The target is the bacterial carbon dioxide-concentrating mechanism protein CcmK.

Target sequence: MGKAIGMVELSSIARGIETSDSMVKAAQVELLRSVTVCPGKYMVIIGGDTGAVRAAMEAGRQKGAQYVVDTLLIPSVHEQVFPAISGTVEVTNPQAVGVVEFYSIASAIQAADAAVKAAQVTLIEVRTGYAIGGKGFVVLTGDVGAVRAAVEAAKQAGELFVESTVIPRPAPQLLKSLL

Starting minibinder sequence: SAYAERIHQLALKLINAMESAERDERAARIIYEDVRKQGFSTREFIDMLEELLRQTDDPERREAIEWIIEALRAQ

This is the structural model for those sequences.
Amino acid sequence: MGKAIGMVELSSIARGIETSDSMVKAAQVELLRSVTVCPGKYMVIIGGDTGAVRAAMEAGRQKGAQYVVDTLLIPSVHEQVFPAISGTVEVTNPQAVGVVEFYSIASAIQAADAAVKAAQVTLIEVRTGYAIGGKGFVVLTGDVGAVRAAVEAAKQAGELFVESTVIPRPAPQLLKSLL
Amino acid sequence: SAYAERIHQLALKLINAMESAERDERAARIIYEDVRKQGFSTREFIDMLEELLRQTDDPERREAIEWIIEALRAQ
């Protein structure tokens, strides 16, 4: 897994699929996500060495052209972001859970990176675009104090912040639902 | 300029978000607060949105842009 993460969001599914192909052909990057997102948009997430990710992002902008609606490049991304984007990270005995919500997938990813750099927390998930109007959200866990600090850092780092919460001693049933 | 590019990037992100989100008072406040948080002149931001409006024929995108402009002007 590389040190950088890149994301391209497109308003065309067909162009999005073609853009994904162009990006992975342009440089030695890993295709982390290449999926449809509601409503009728497409999201491509890549990871790898910073130079490779930059080159792939340039190819993606060129191929996606007028259909590119958002991009993100984090040259030195925290390693926890990668598993949290691809799935839900398992945790045991969390003292607190934090959730931070944004109107933007790119903002959610950026906020997740900032959160884990700011405090001793574990990212559970960075969720993107599930049928709720293209929003993104971050779920993280740790000590109550660490979670509060991470949530505050996330709020400051991401654009278009919507809402957040910190849940001390979350109910076990809730954890099963989030995991 | 760097300032104009920053306005352009946030404008594109706002348009993308508002094509999908419910356009209500909460959204209007979030947009206004975010534009101000980034240190942008509301007037200059609206000018950028008007330029982007002239560049697109897509009715849904035009409607989103018009709504954002009205939300910002209401402040």
């Amino acid at each position: 897994m590389g040190k950088a993460i890149g994301m391209v969001e497109l308003s065309s599914i067909a162009r999005g699929i073609e853009t994904s192909d162009s990006m992975v052909k342009a440089a030695q990057v890993e295709l982390l996500r290449s999926v449809t997102v509601c409503p009728g948009k497409y999201m491509v997430i890549i990871g790898g060495d910073t130079g490779a990710v930059r080159a792939a992002m340039e190819a993606g902008r060129q191929k996606g052209a007028q259909y590119v609606v958002d991009t993100l490049l984090i040259p030195s991304v925290h390693e926890q972001v990668f598993p949290a984007i691809s799935g839900t990270v398992e945790v045991t005995n969390p003292q607190a859970v934090g959730v931070v919500e944004f109107y933007s997938i790119a903002s959610a990813i950026q906020a997740a990176d900032a959160a884990v750099k700011a405090a001793q927390v574990t990212l559970i998930e960075v969720r993107t675009g599930y049928a709720i109007g293209g929003k993104g959200f971050v779920v993280l866990t740790g000590d109550v104090g660490a979670v509060r600090a991470a949530v505050e850092a996330a709020k400051q780092a991401g654009e278009l912040f919507v809402e957040s919460t910190v849940i001390p001693r979350p109910a076990p049933q809730l954890l099963k639902s989030l995991l | 300029s760097a300032y104009a590019e920053r306005i352009h990037q946030l404008a594109l992100k706002l348009i993308n978000a508002m094509e999908s989100a419910e356009r209500d008072e909460r959204a209007a406040r979030i947009i206004y607060e975010d534009v101000r948080k980034q240190g942008f002149s509301t007037r200059e931001f609206i000018d950028m949105l008007e330029e982007l409006l002239r560049q697109t024929d897509d009715p849904e995108r035009r409607e989103a842009i018009e709504w954002i402009i009205e939300a910002l002007r209401a402040q």

Nothing here is measured: every structure and every effect on binding is a computed prediction.

## Trial 1

Does L12→H + E19→L + D34→R compromise predicted binding relative to the starting binder, our template? Yes, severely. In the template, E19 forms a salt bridge with target K41, D34 hydrogen-bonds to the backbone of target L160, and L12 grazes target V69. The variant cannot be placed reliably. Losing the bridge and disturbing the backbone bond may both contribute.

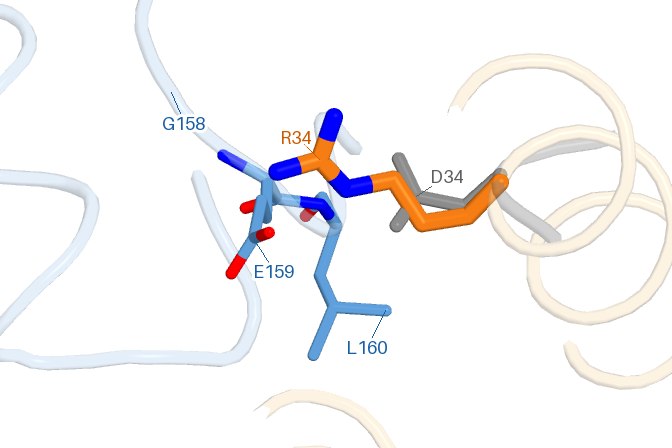
D34→R near target E159 and L160, overlaid on the template's pose, with the old side chain gray, the new orange and target residues blue. Each close-up shows one of several predicted models, with close polar atoms joined by dashes; the description keeps to bonds found in a majority of the models.

## Trial 2

Does the N16→Q + A21→I variant hold the target more tightly? Seemingly not; its predicted grip loosens. Binder N16 hydrogen-bonds to target E9 and K41, while A21, in a loop, rests against target Y103. The new contacts are uncertain, but glutamine's extra carbon could misplace the amide, and isoleucine could crowd the ring.

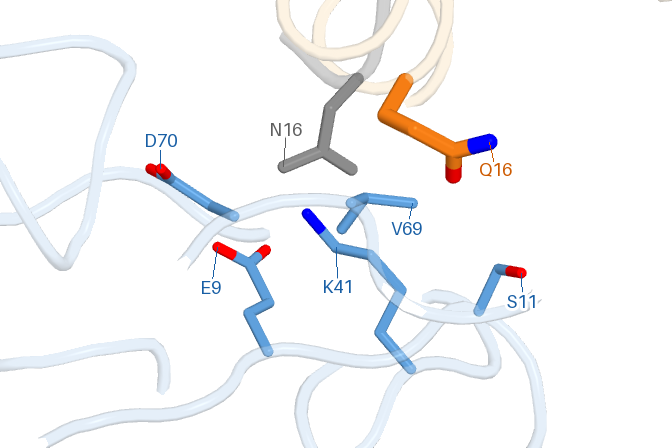
N16→Q beside target E9, K41 and V69.

## Trial 3

Is L14→A + E60→R predicted to improve on the template? Yes, and this variant becomes the template. In helix 1, alanine only brushes target L160, where leucine sat against it. R60, in helix 4, gains a faint contact with target P39, and binder K13 gains a salt bridge to target E159. Trimming position 14 may let its neighbours settle, though neither mutation is tested alone.

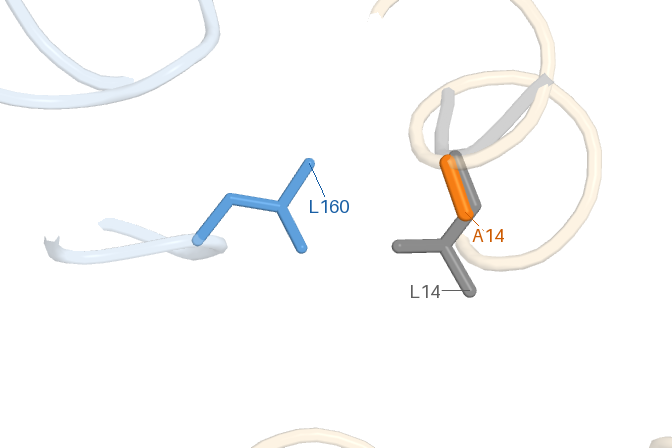
L14→A next to target L160.

## Trial 4

Is L10→A + L12→Y + I30→L likely to harm binding? Yes, the predicted harm is large. Binder L10 leans on target E159, L12 skims V69, and I30, in helix 2, nestles among target Y103, L160, F161 and V162. No dependable arrangement emerges for the variant. Leucine's different branching may fit that hydrophobic patch poorly, but the other mutations could also be responsible.

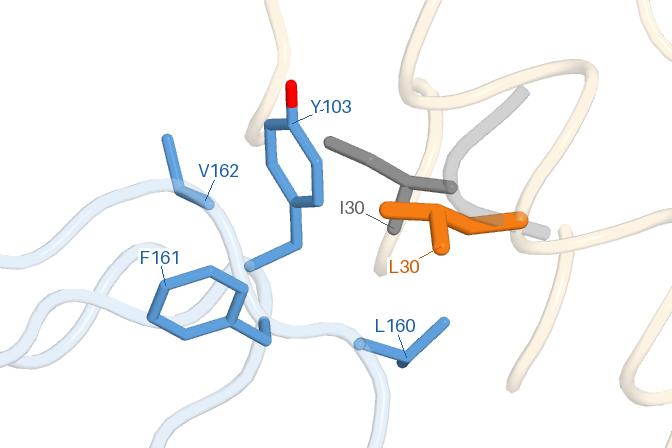
I30→L among target Y103, L160, F161 and V162.

## Trial 5

What affinity change is expected from A17→Y + E19→S + S20→A? A large decrease. Binder A17 lies against target Y103, E19 pairs with K41, and S20 hydrogen-bonds to K41 and the G133 backbone. The variant's placement is unresolved, but removing those polar groups while adding a bulky ring plausibly disrupts this stretch of helix 1.

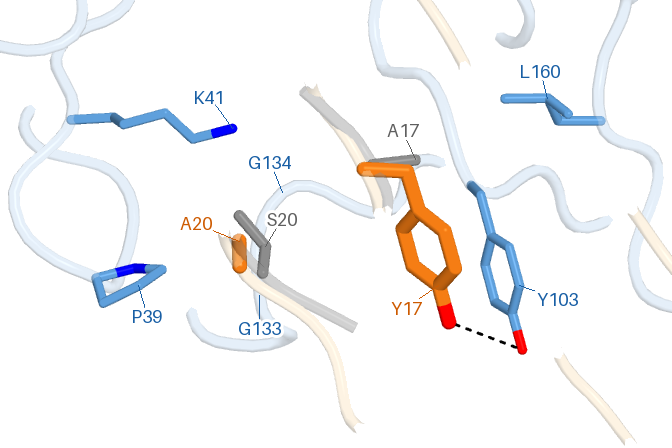
S20→A and A17→Y near target K41, Y103 and G133.

## Trial 6

Imagine a binder differing from the template only by R26→K + Q38→F. How would its affinity compare? It is predicted to be comparable, so the template stays. Lysine loses arginine's hydrogen bond to the target V162 backbone and its salt bridge to E163, while F38 makes fuller contact with target E159. Either these changes offset each other or neither matters much.

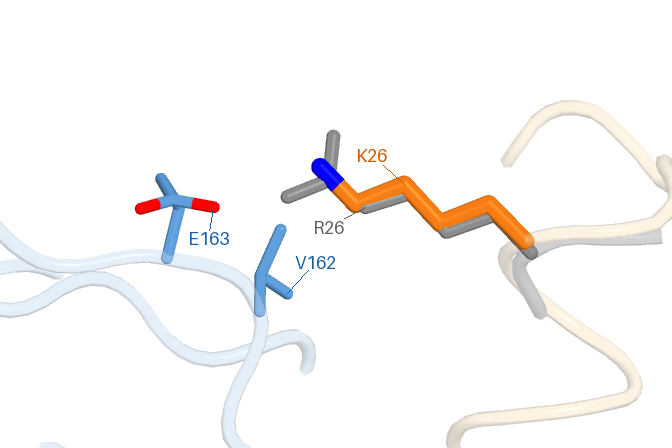
R26→K beside target V162 and E163.

## Trial 7

Does S20→T + Q38→K compromise predicted binding? No, it roughly matches the template, which is kept. Threonine stays against target P39 and G133 but loses serine's hydrogen bonds. K38 forms a salt bridge with target E159, which may compensate.

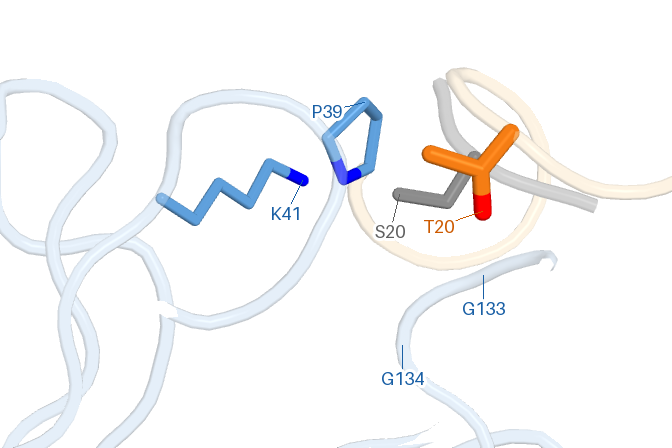
S20→T near target P39, K41 and G133.

## Trial 8

Does the E19→Y + S20→L + A27→V variant grip the target more firmly? Seemingly not; its modelled hold is far weaker. Y19 gives up the salt bridge to target K41, and L20 cannot make serine's hydrogen bonds. V27 still meets target Y103, but binder A21 no longer does, and binder N16 loses its backbone hydrogen bond with K41. The added bulk may displace these neighbours.

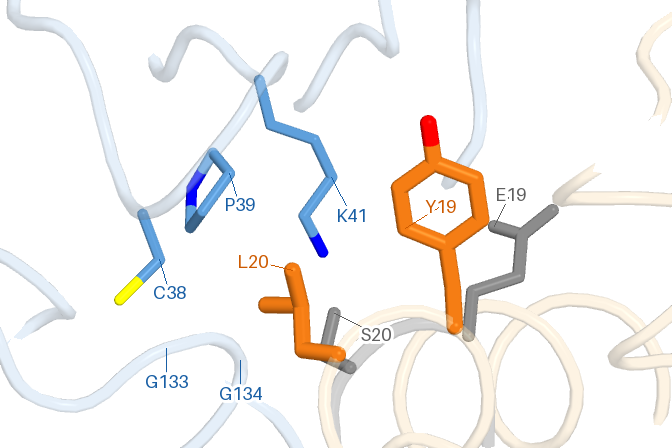
S20→L and E19→Y near target P39, K41 and G133.

## Trial 9

Is L10→M + D34→P + R61→H predicted to be an improvement? No, it is a large step backward. Binder L10 and D34 both contact target E159, while R61 only grazes target V69. The variant has no trustworthy bound structure. Proline lacks a backbone amide hydrogen and could distort helix 2 just where D34 bonds to target L160.

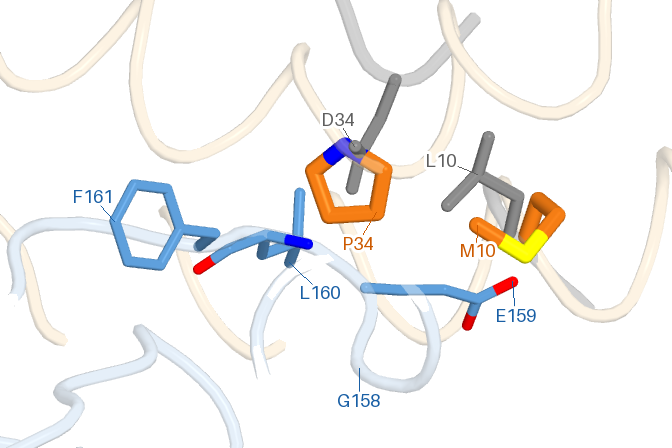
D34→P and L10→M near target E159 and L160, overlaid on the template's pose.

## Trial 10

Is E19→Y + A27→S likely to hurt binding? Yes, it is predicted to be harmful. S27 keeps alanine's contact with target Y103, but Y19 loses the K41 salt bridge and finds no steady partner. Binder N16 again loses its backbone bond with target K41. The echo of trial 8 points toward E19→Y without isolating it.

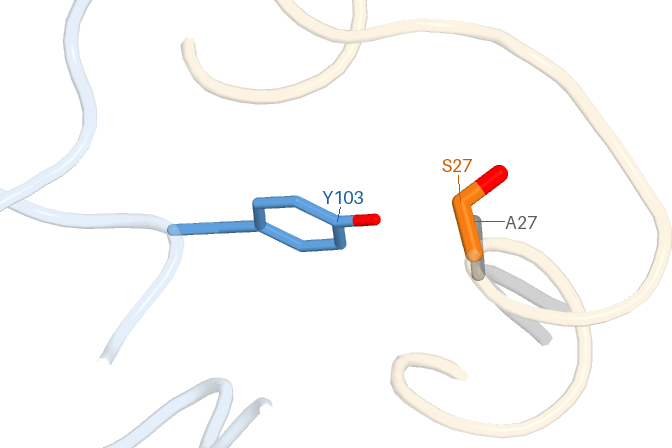
A27→S against target Y103.

## Trial 11

What is the expected affinity change for R26→Q + I30→V + K37→R? An increase, and all three mutations enter the template. Q26 trades arginine's bonds with target V162 and E163 for hydrogen bonds to Y103 and K135, while still touching V162. V30 reaches the same hydrophobic patch as isoleucine with less bulk. R37 keeps bonds to the target backbone at Q156 and G158 but drops K155. Helix 2 may sit more comfortably, though no single mutation can be credited.

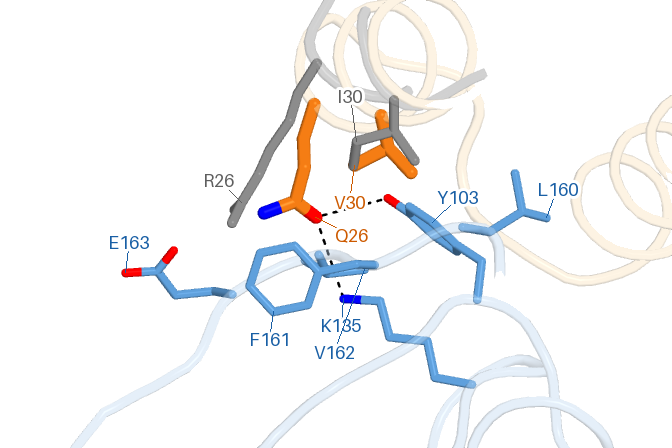
I30→V and R26→Q near target Y103, K135, L160 and V162.

## Trial 12

Suppose the template acquires A14→F + A17→K + Q26→V. How would affinity compare? It is predicted to be much lower. Both alanines lightly touch target L160, and A17 also brushes Y103. The new geometry is uncertain, but large side chains may not fit there, and valine cannot reproduce Q26's hydrogen bonds.

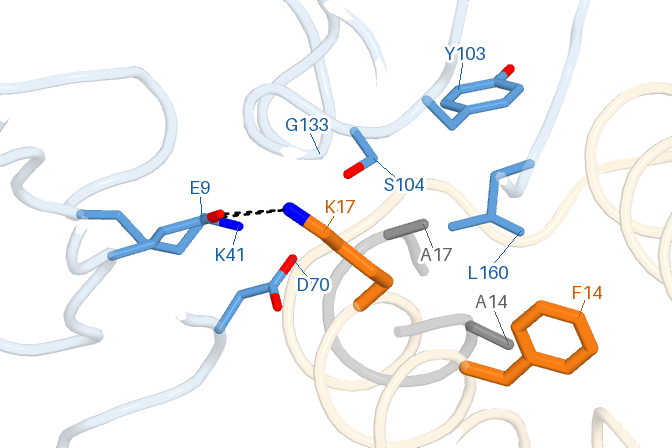
A17→K and A14→F near target Y103 and L160.

## Trial 13

Does A14→L + S20→Q + E70→R compromise modelled binding? Yes, greatly. L14 regains fuller contact with target L160, and Q20 lies against target P39, K41 and G134 without serine's hydrogen bond to K41. Binder position 70 has no steady contact either way, while binder A27 loses target Y103. Extra bulk at 14 or 20 may shift the binder.

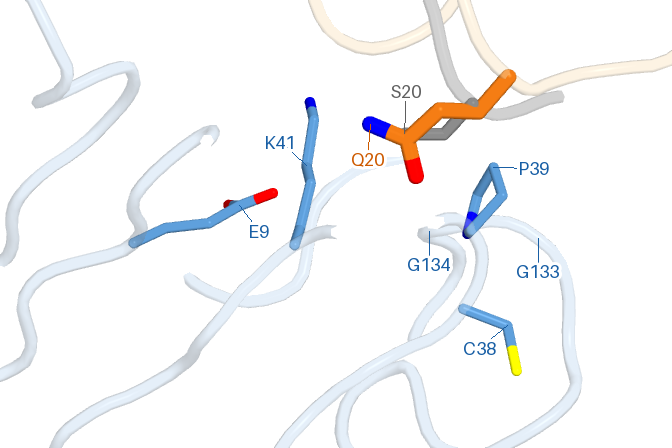
S20→Q beside target P39, K41 and G134.

## Trial 14

Does the K13→D + S20→W + V30→L variant hold on more tightly? Seemingly not; its predicted grip loosens sharply. Binder K13 forms salt bridges with target D70 and E159, which would probably repel aspartate. Tryptophan may overfill serine's place by target K41, and leucine may again misfit the hydrophobic patch. Without a reliable placement, these remain inferences.

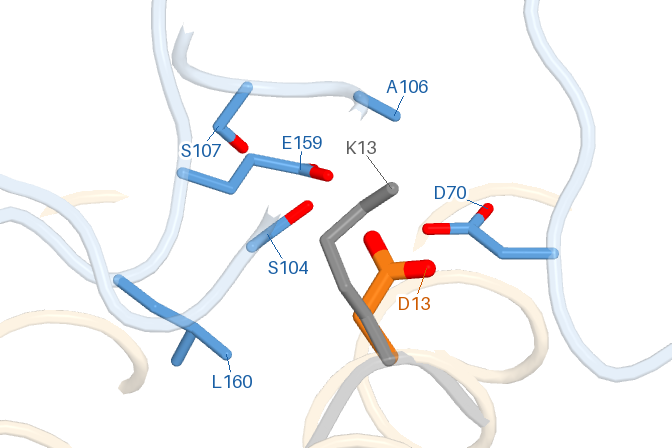
K13→D near target D70 and E159, overlaid on the template's pose.

## Trial 15

Is A14→E + E19→I predicted to outperform the template? No, it falls far behind. Binder A14 only skims target L160, and E19 now merely brushes target P39, K41 and V69. These light contacts do not explain so large a loss, and the variant's own contacts are unresolved.

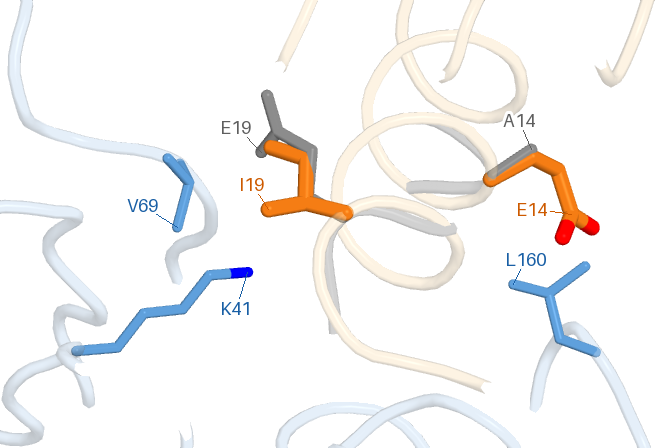
E19→I and A14→E near target K41, V69 and L160, overlaid on the template's pose.

## Trial 16

Is N16→Q + A21→L + D34→L likely to damage binding? Yes, the computed damage is large. As in trial 2, the mutations lengthen the residue bonding to target E9 and K41 and enlarge the one beside target Y103. Leucine also lacks a polar group to replace D34's bond to the target L160 backbone. Any of these could contribute, and no clear binding mode emerges.

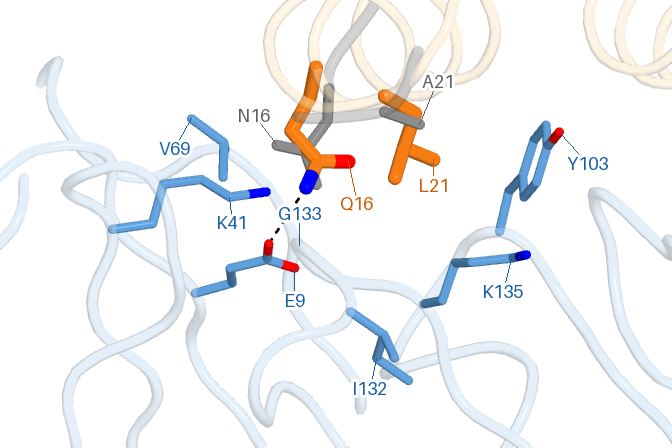
N16→Q and A21→L near target E9, K41 and Y103.

## Trial 17

What affinity change is expected from D34→T + Q38→N + D57→T? An increase, making this the template. T34 preserves aspartate's contacts, including the bond to the target L160 backbone. N38 hydrogen-bonds to target E159, which glutamine only grazed, and loop position 57 still has no steady contact. Binder R37 gains a bond to the target K155 backbone, while Q26 loses target K135. Removing a negative charge beside E159 may help, though that effect is not isolated.

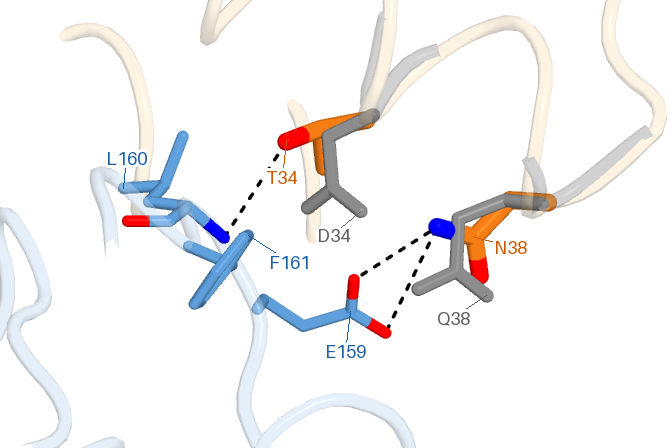
D34→T and Q38→N beside target E159 and L160.

## Trial 18

Picture the template with A27→M + V30→I + T34→I. How would affinity compare? It is predicted to be far lower. Methionine may crowd target Y103 where A27 rests, and I34 lacks threonine's hydroxyl for bonding to target L160. The variant cannot be positioned with confidence, but I30 fits the hydrophobic patch in earlier templates, making the other mutations likelier causes.

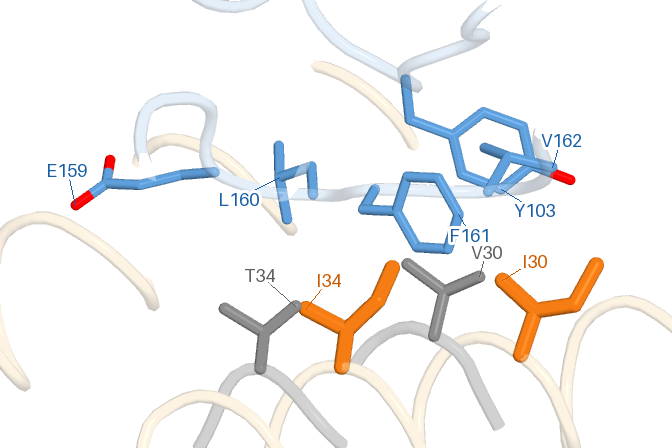
V30→I and T34→I near target Y103, E159, L160 and V162.

## What the predictions favor

The best design comes from trial 17 and is predicted to bind far better than the start. It carries L14→A + R26→Q + I30→V + D34→T + K37→R + Q38→N + D57→T + E60→R.

Final sequence: SAYAERIHQLALKAINAMESAERDEQAARVIYETVRRNGFSTREFIDMLEELLRQTTDPRRREAIEWIIEALRAQ

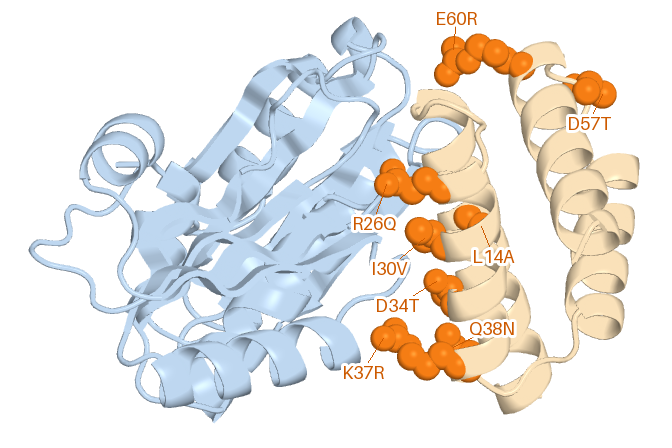
The final complex, with the target pale blue, the binder pale orange and side chains that differ from the start as orange spheres.

Because mutations come in groups, preferences at individual positions are inferences. In binder helix 1, the predictions favor L10 against target E159, a positive K13 by target D70, a short amide at 16 for target E9 and K41, and a small hydroxyl side chain at 20. They also favor keeping E19, since every variant replacing it fares worse.

In helix 2, they favor a compact, beta-branched valine at 30 on the target's Y103, L160, F161 and V162 patch. Polar binder residues surround it: Q26 bonds to target Y103 and N38 to E159, while R29, T34 and R37 bond to the target backbone at V162, L160 and K155, respectively.

The predictions favor alanine at binder positions 14, 17, 21 and 27. They argue against bulk there or at 20, a negative charge at 13, glutamine at 16, leucine at 30, and proline, arginine or a purely hydrophobic side chain at 34.